A nanobody against the Rep protein of Escherichia coli

The target was protein Rep from Escherichia coli, and the sequence shown may be one domain of it. The binder was a nanobody. Residues are numbered sequentially along each chain as shown, not by an antibody scheme.

Target sequence: LAENPTARWLFLTLTVKNPPVGELRETLKQMNAAWERLTNRKEFAPVLGWLRSTEITYGNVLGGCHPHFHVVLWVPSSWF

Starting nanobody: QVQLVESGGGLVQPGGSLRLSCAASGFTSDDFVMAWFRQAPGKEREGVSWLQWSDGSPTYVDSVKDRFTISRHNANNTVYLQMNMLKPEDTAIYYCAAIVPDYRRRGGPLLNYWGQGTQVTVSS

Every structure and every effect on binding described here was computed, the effects coming from how a structure prediction model rated each interface; nothing was measured.

Swapped into the starting nanobody, the first working design, D31Q + P101I + Y103R impaired predicted binding to the target, and the working design stood. In CDR1, D31 had packed on the target's W74; in CDR3, P101 had packed on the target's W9 and W74, with Y103 only grazing W74. The mutant was not placed reliably, so its new contacts cannot be read. The loss of an aromatic ring at 103, beside a tryptophan, may have contributed.

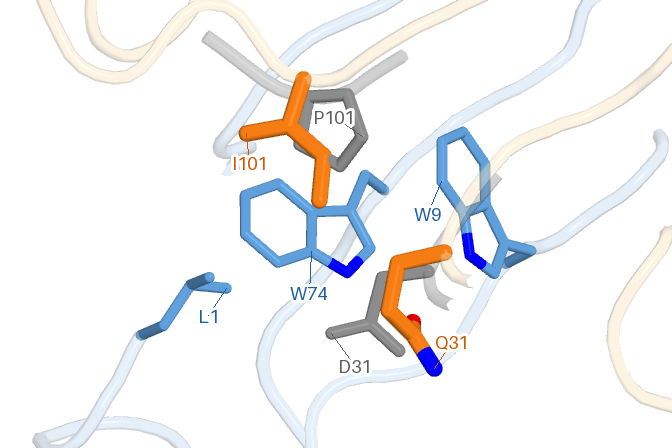
D31Q and P101I near target residues L1, W9 and W74, with the old side chains in gray, the new ones in orange and the target in blue. Here and below, any dashes link polar atoms that lie close in one sampled model; only those that persist from model to model count as bonds in the text.

For V33L + G107Y + L110R, the predicted interface was likely worse than that of the working design, which was kept. V33 in CDR1 had packed on the target's W9 and F11. In CDR3, G107 had paired backbone to backbone with the target's V47 and L48, and L110 had packed on the target's W9, G49 and W50. No dependable pose emerged. Arginine probably suited position 110 poorly, since it put a positive charge where a greasy side chain had met largely nonpolar surface.

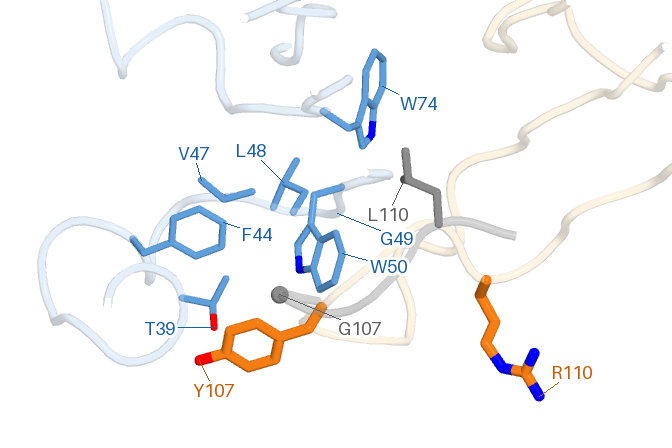
L110R and G107Y laid onto the earlier design's pose, with target residues including V47, L48, G49 and W50.

Following P101V + G108R, the modelled complex showed impaired binding, and the working design was unchanged. P101 had packed on the target's W9 and W74, while its CDR3 neighbor G108 had paired through its backbone with the target's W50. The new arrangement was too uncertain to interpret. A large, charged arginine in place of glycine may have disturbed this close backbone contact, though valine at 101 could equally have mattered.

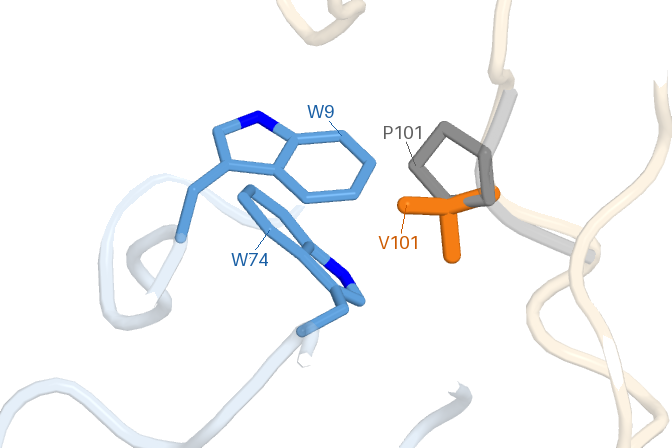
P101V beside target residues W9 and W74.

The D31N + P101G + P109I variant was predicted to keep its affinity, with no clear gain, so it was not carried forward. N31 hydrogen-bonded to the target's W9, but G101 only brushed W9 and W74, and I109 lost the packing that P109 had made on the target's W50. R106 also came off the target's L48, and G107 lost its backbone pairing with V47 and L48. The new polar contact may have offset these losses.

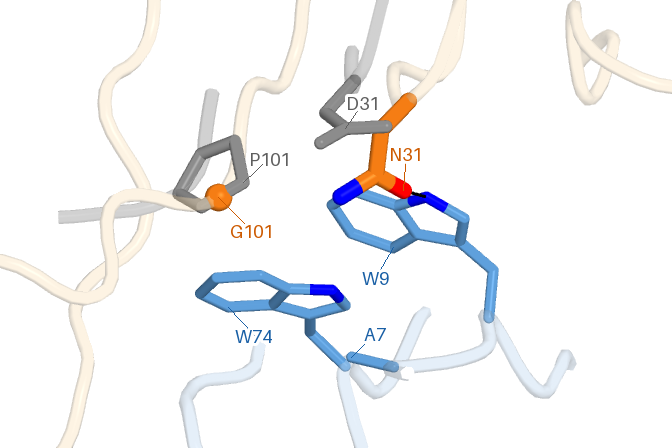
D31N and P101G near target residues A7, W9 and W74.

Next came S29T + D30K, both in CDR1, and predicted affinity for the target improved; this mutant became the working design. Neither original residue had held a steady target contact. T29 now lightly touched the target's L1 and A2, while K30 packed on L1 and E3 and paired backbone to backbone with A2. Lysine's positive charge plausibly suited the acidic E3, although the two substitutions were not separated.

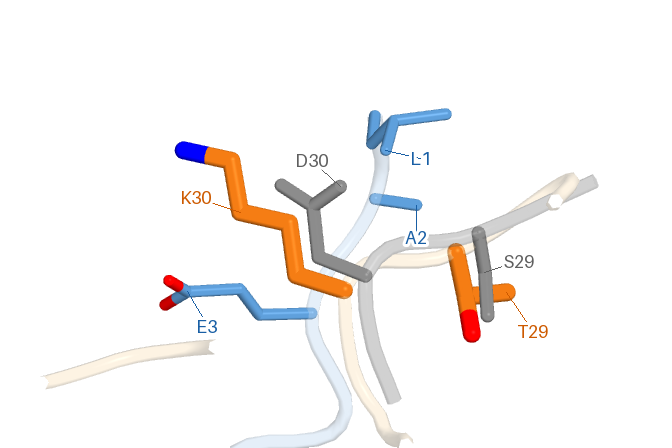
D30K and S29T beside target residues L1, A2 and E3.

Swapped into the working design, F32Y + L110H greatly impaired predicted binding and was dropped. F32, in CDR1, had made only slight contact with the target's W9. L110 had packed on the target's W9, G49, W50, L51 and V72. The mutant's pose was not trustworthy. Histidine, more polar than leucine, was probably a poor match for that largely nonpolar surface.

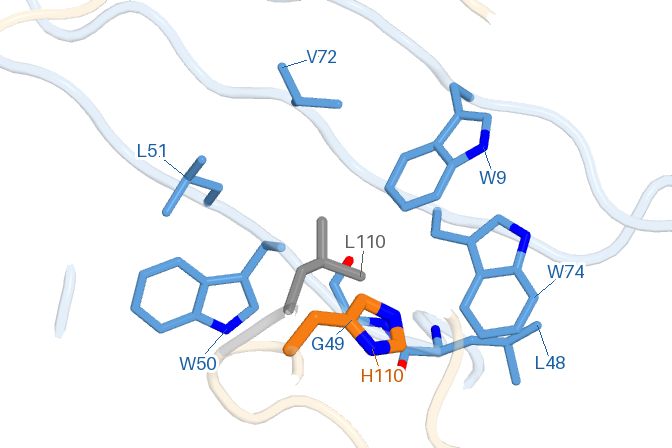
L110H among target residues including W9, W50, L51 and V72.

For T29D + G108D, the predicted interface was likely worse than that of the working design, which remained in place. T29 had lightly touched the target's L1 and A2, and G108 had paired through its backbone with the target's W50. Neither aspartate could be placed with confidence. One possible reason is that a negative charge at 29 lay unfavorably near the acidic E3, but the pair leaves the cause open.

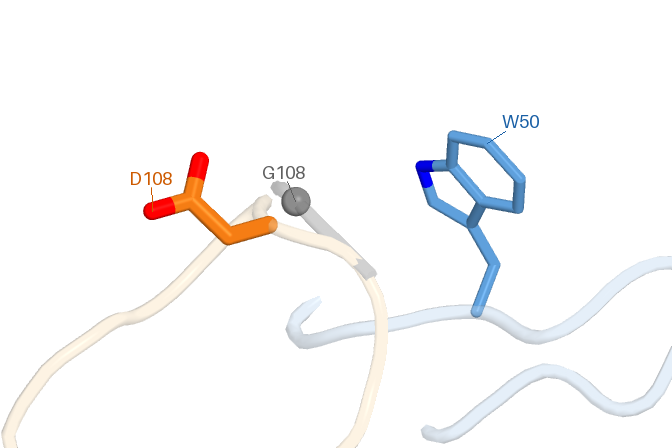
G108D beside target residue W50.

Following F27S + T59N, the modelled complex showed impaired binding, and the mutant was set aside. In CDR1, S27 lost the light touch that F27 had made on the target's L1. In CDR2, N59 still packed on the target's F11, as T59 had, but V33 no longer did. The reduced nonpolar contact may explain the decline, without showing which substitution caused it.

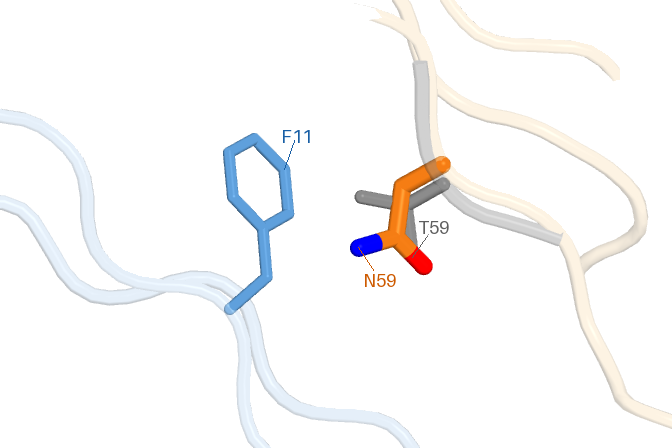
T59N beside target residue F11.

The G107P + P109G + N112V variant, changed only in CDR3, was predicted to gain a great deal of affinity and became the working design. P107 lost all of G107's backbone bonds to the target's V47, L48 and W50, and G109 touched L48, G49 and W50 only lightly. L110 lost its backbone pairing with the target's W50, and the binder's own W50 came off the target's V72. In return, V112 packed on the target's L51 and I99 on its W9. Valine's nonpolar match to L51 may have helped, but these contacts do not account for so large a gain.

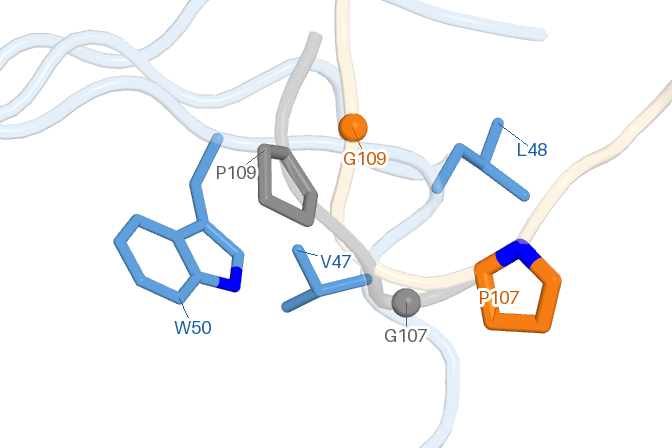
G107P and P109G near target residues V47, L48 and W50.

Next came F27L + V33D, both in CDR1, and predicted affinity worsened greatly, so the working design was retained. F27 had only brushed the target's L1, whereas V33 had packed on the target's W9 and F11. The mutant gave no reliable pose. The likelier culprit was aspartate, which set a negative charge against two aromatic residues.

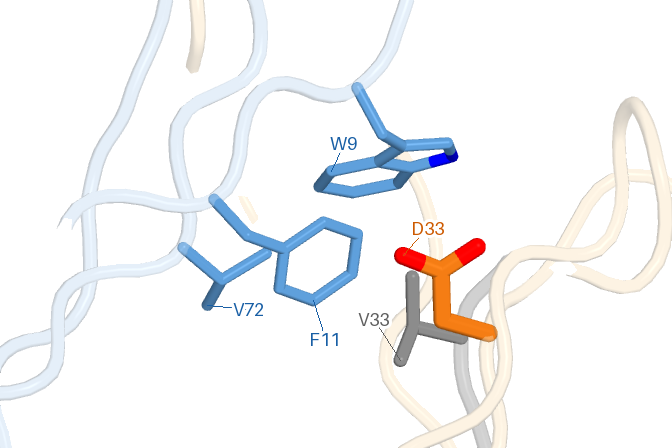
V33D laid onto the earlier design's pose, with target residues W9, F11 and V72.

Swapped into the working design, T29I + Q52W + G109H greatly impaired predicted binding and went no further. T29 had lightly touched the target's L1 and A2, Q52 in CDR2 had packed on its W9, and G109 had sat lightly against L48, G49 and W50. The new contacts could not be resolved. Tryptophan gave up glutamine's uncharged polar group, which may have mattered, but three changes together hide the cause.

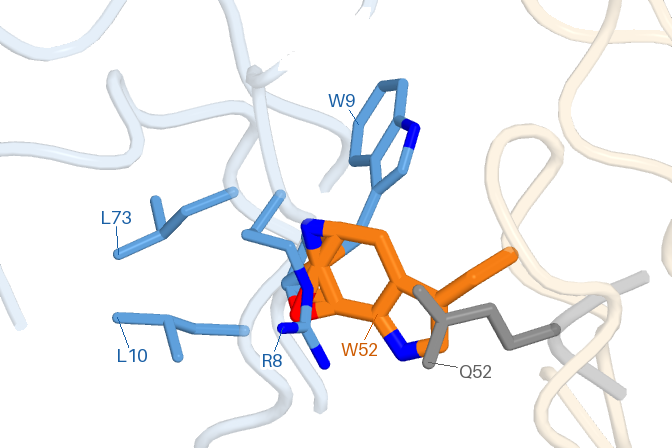
Q52W near target residues R8, W9, L10 and L73.

For T29S + K30D, the predicted interface was likely worse than that of the working design, which was kept. S29 and D30 held no steady target contact, so K30's packing on L1 and backbone pairing with A2 were gone. D31 also lost its packing on the target's E3 and N4 and its side chain's hydrogen bond to the backbone of N4. Repulsion between D30 and the acidic E3 is a plausible cause.

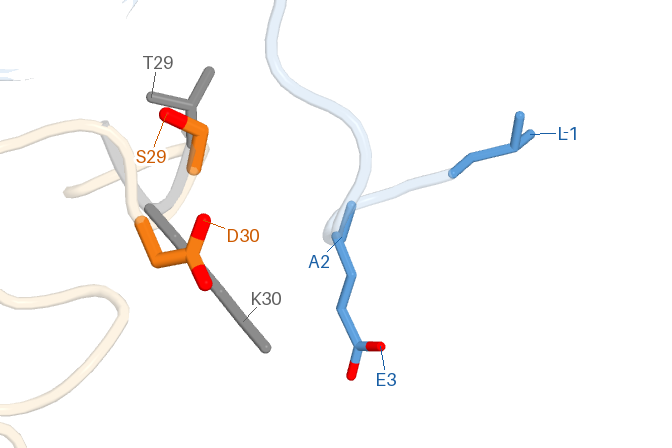
K30D and T29S beside target residues L1, A2 and E3.

Following Q52F + P101M, the modelled complex showed severely impaired binding, and the mutant was discarded. Q52 had packed on the target's W9, and P101 on W9 and W74. The replacements had no settled position. Phenylalanine, like tryptophan before it, lacked glutamine's polar group, but the change at 101 may also have contributed.

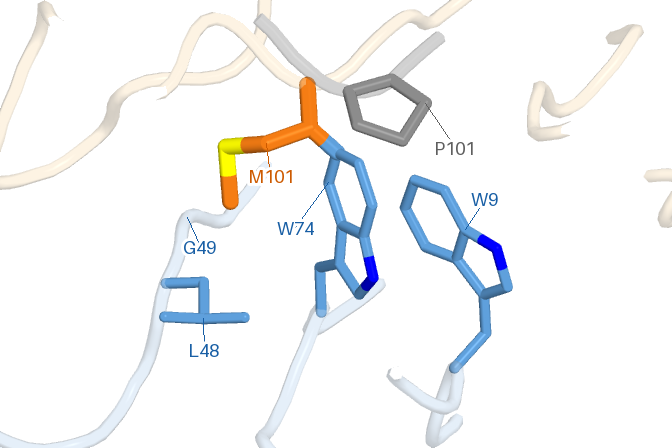
P101M near target residues W9, L48, G49 and W74.

The G109N + L110Y variant was predicted to lose much of its affinity, leaving the working design as it was. G109 had lain lightly against the target's L48, G49 and W50, while L110 had packed on W9, G49 and W50. The model gave no firm placement for either new side chain. Tyrosine is bulkier and more polar than leucine, and may have fitted this surface badly.

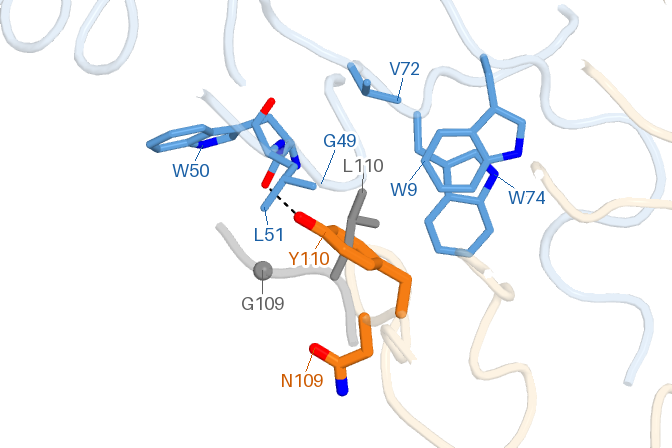
L110Y and G109N near target residues including W9, G49, W50 and L51.

Next came F32V + L111K, and predicted affinity improved; the mutant became the working design. V32 grazed the target's W9 much as F32 had, and K111, in CDR3, had no steady target contact, as was true of L111. Nearby, D31 lost its packing on the target's N4 and lay close to the like-charged E3. The contacts do not explain the gain.

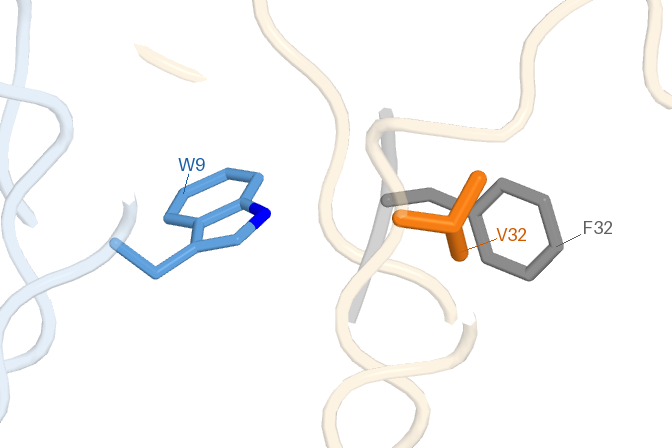
F32V beside target residue W9.

Swapped into the working design, Q52L + L110F greatly impaired predicted binding and was not adopted. Q52 had packed on the target's W9 and F11, and L110 on W9, G49, W50 and W74. The mutant could not be positioned with confidence. Phenylalanine kept the nonpolar character of leucine but not its size or shape, so greasiness alone may not be enough at 110.

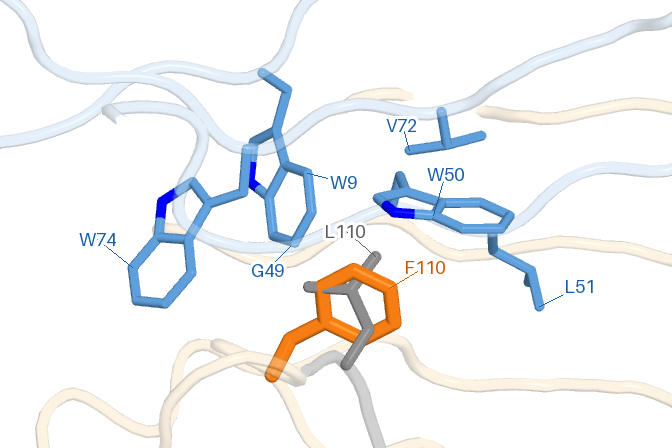
L110F among target residues including W9, G49, W50 and W74.

For Q52R + L110A, the predicted interface was likely far worse than that of the working design, which stayed in place. The same two positions lost their original side chains, and again the pose was unreliable. Alanine is nonpolar but much smaller than leucine, so it probably covered less of the target's W9, W50 and W74; arginine's charge at 52 may also have hurt.

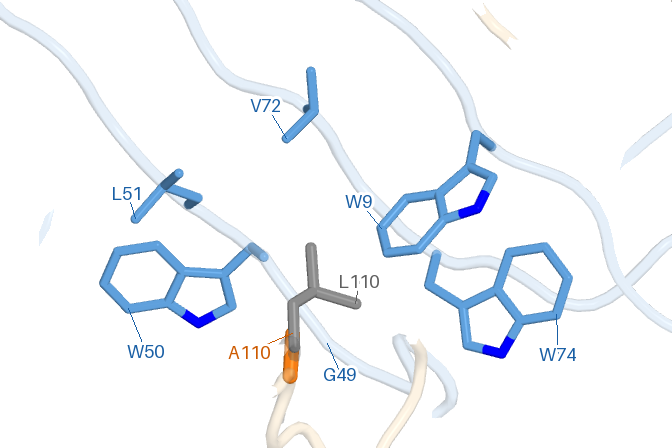
L110A among target residues including W9, G49, W50 and W74.

Following T59E + P101G, the modelled complex showed impaired binding, and the working design was retained. E59 still packed on the target's F11, but G101 only skimmed W9 and W74, where P101 had packed. D31 gained hydrogen bonds to W9 and W74 while losing its contacts with E3 and N4, and Y103 packed on N4. The negative charge beside F11 may have been unfavorable; P101G had also been part of a mutant predicted to bind about equally well.

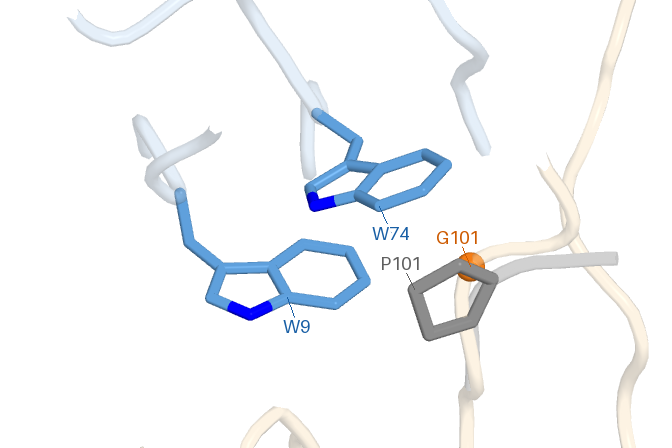
P101G beside target residues W9 and W74.

The V33L + I99P variant was predicted to lose much of its affinity and was rejected. L33 kept V33's packing on the target's W9 and F11 and added V72. P99, in CDR3, still packed on L51 but lost I99's contact with W9. K30 also lost its backbone pairing with A2, and D31 its packing on E3. The lost nonpolar contact at 99 is a plausible contributor, though the pair was never split.

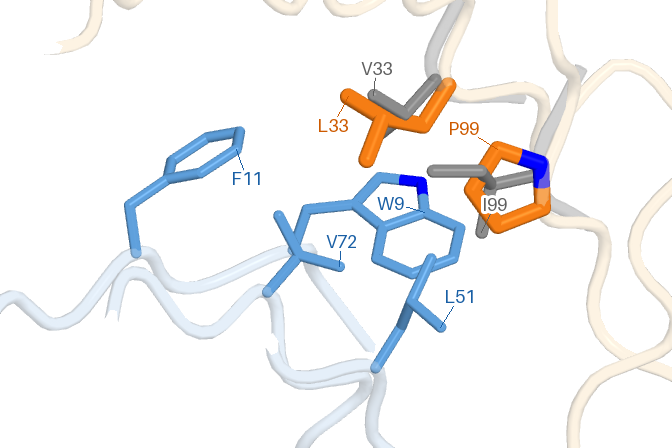
V33L and I99P near target residues W9, F11, L51 and V72.

The best design overall was therefore the F32V + L111K mutant, which also carried S29T, D30K, G107P, P109G and N112V. It was predicted to bind far better than the starting nanobody, through a confidently modelled interface.

Final nanobody: QVQLVESGGGLVQPGGSLRLSCAASGFTTKDVVMAWFRQAPGKEREGVSWLQWSDGSPTYVDSVKDRFTISRHNANNTVYLQMNMLKPEDTAIYYCAAIVPDYRRRPGGLKVYWGQGTQVTVSS

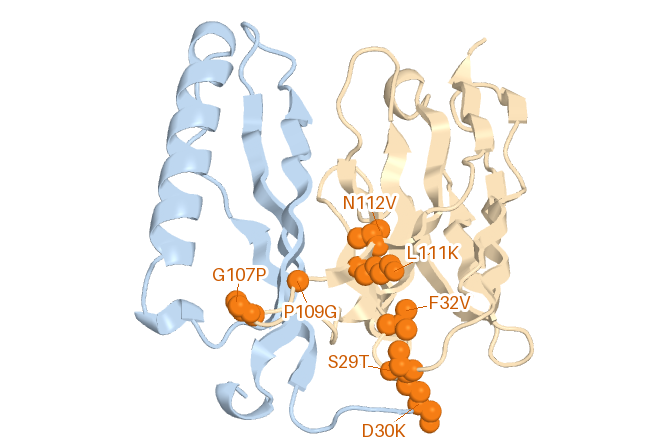
The whole final complex, with the target in pale blue, the binder in pale orange and the side chains that differ from the start as orange spheres.

The predictions favor a binder that covers the target's aromatic and nonpolar strand surface, centered on W9, F11, W50, L51 and W74. Leucine at 110 looks most important: arginine, histidine, tyrosine, phenylalanine and alanine all accompanied losses, which suggests a need for both its size and its nonpolar character. Glutamine at 52 also seems worth keeping, since tryptophan, phenylalanine, leucine and arginine all came with large losses. Each of these changes had a partner, however, so neither position was tested alone.

Small nonpolar side chains suit 33 and 99, and valine at 112 can reach L51. At 33, aspartate is best avoided; leucine kept the contacts there, but both mutants carrying it fared worse. Proline at 101 is the cautious choice, as none of its replacements appeared in an improved mutant. Threonine at 59 is similar: asparagine and glutamate kept its contact with F11, yet both came with losses.

At the target's acidic edge, around E3, the predictions favor lysine at 30 and advise against aspartate there. In the CDR3 turn, proline at 107 with glycine at 109 worked alongside valine at 112, while histidine or asparagine at 109 came with large losses. The benefit of valine at 32 with lysine at 111 remains unexplained, and is best treated as an observation rather than a rule.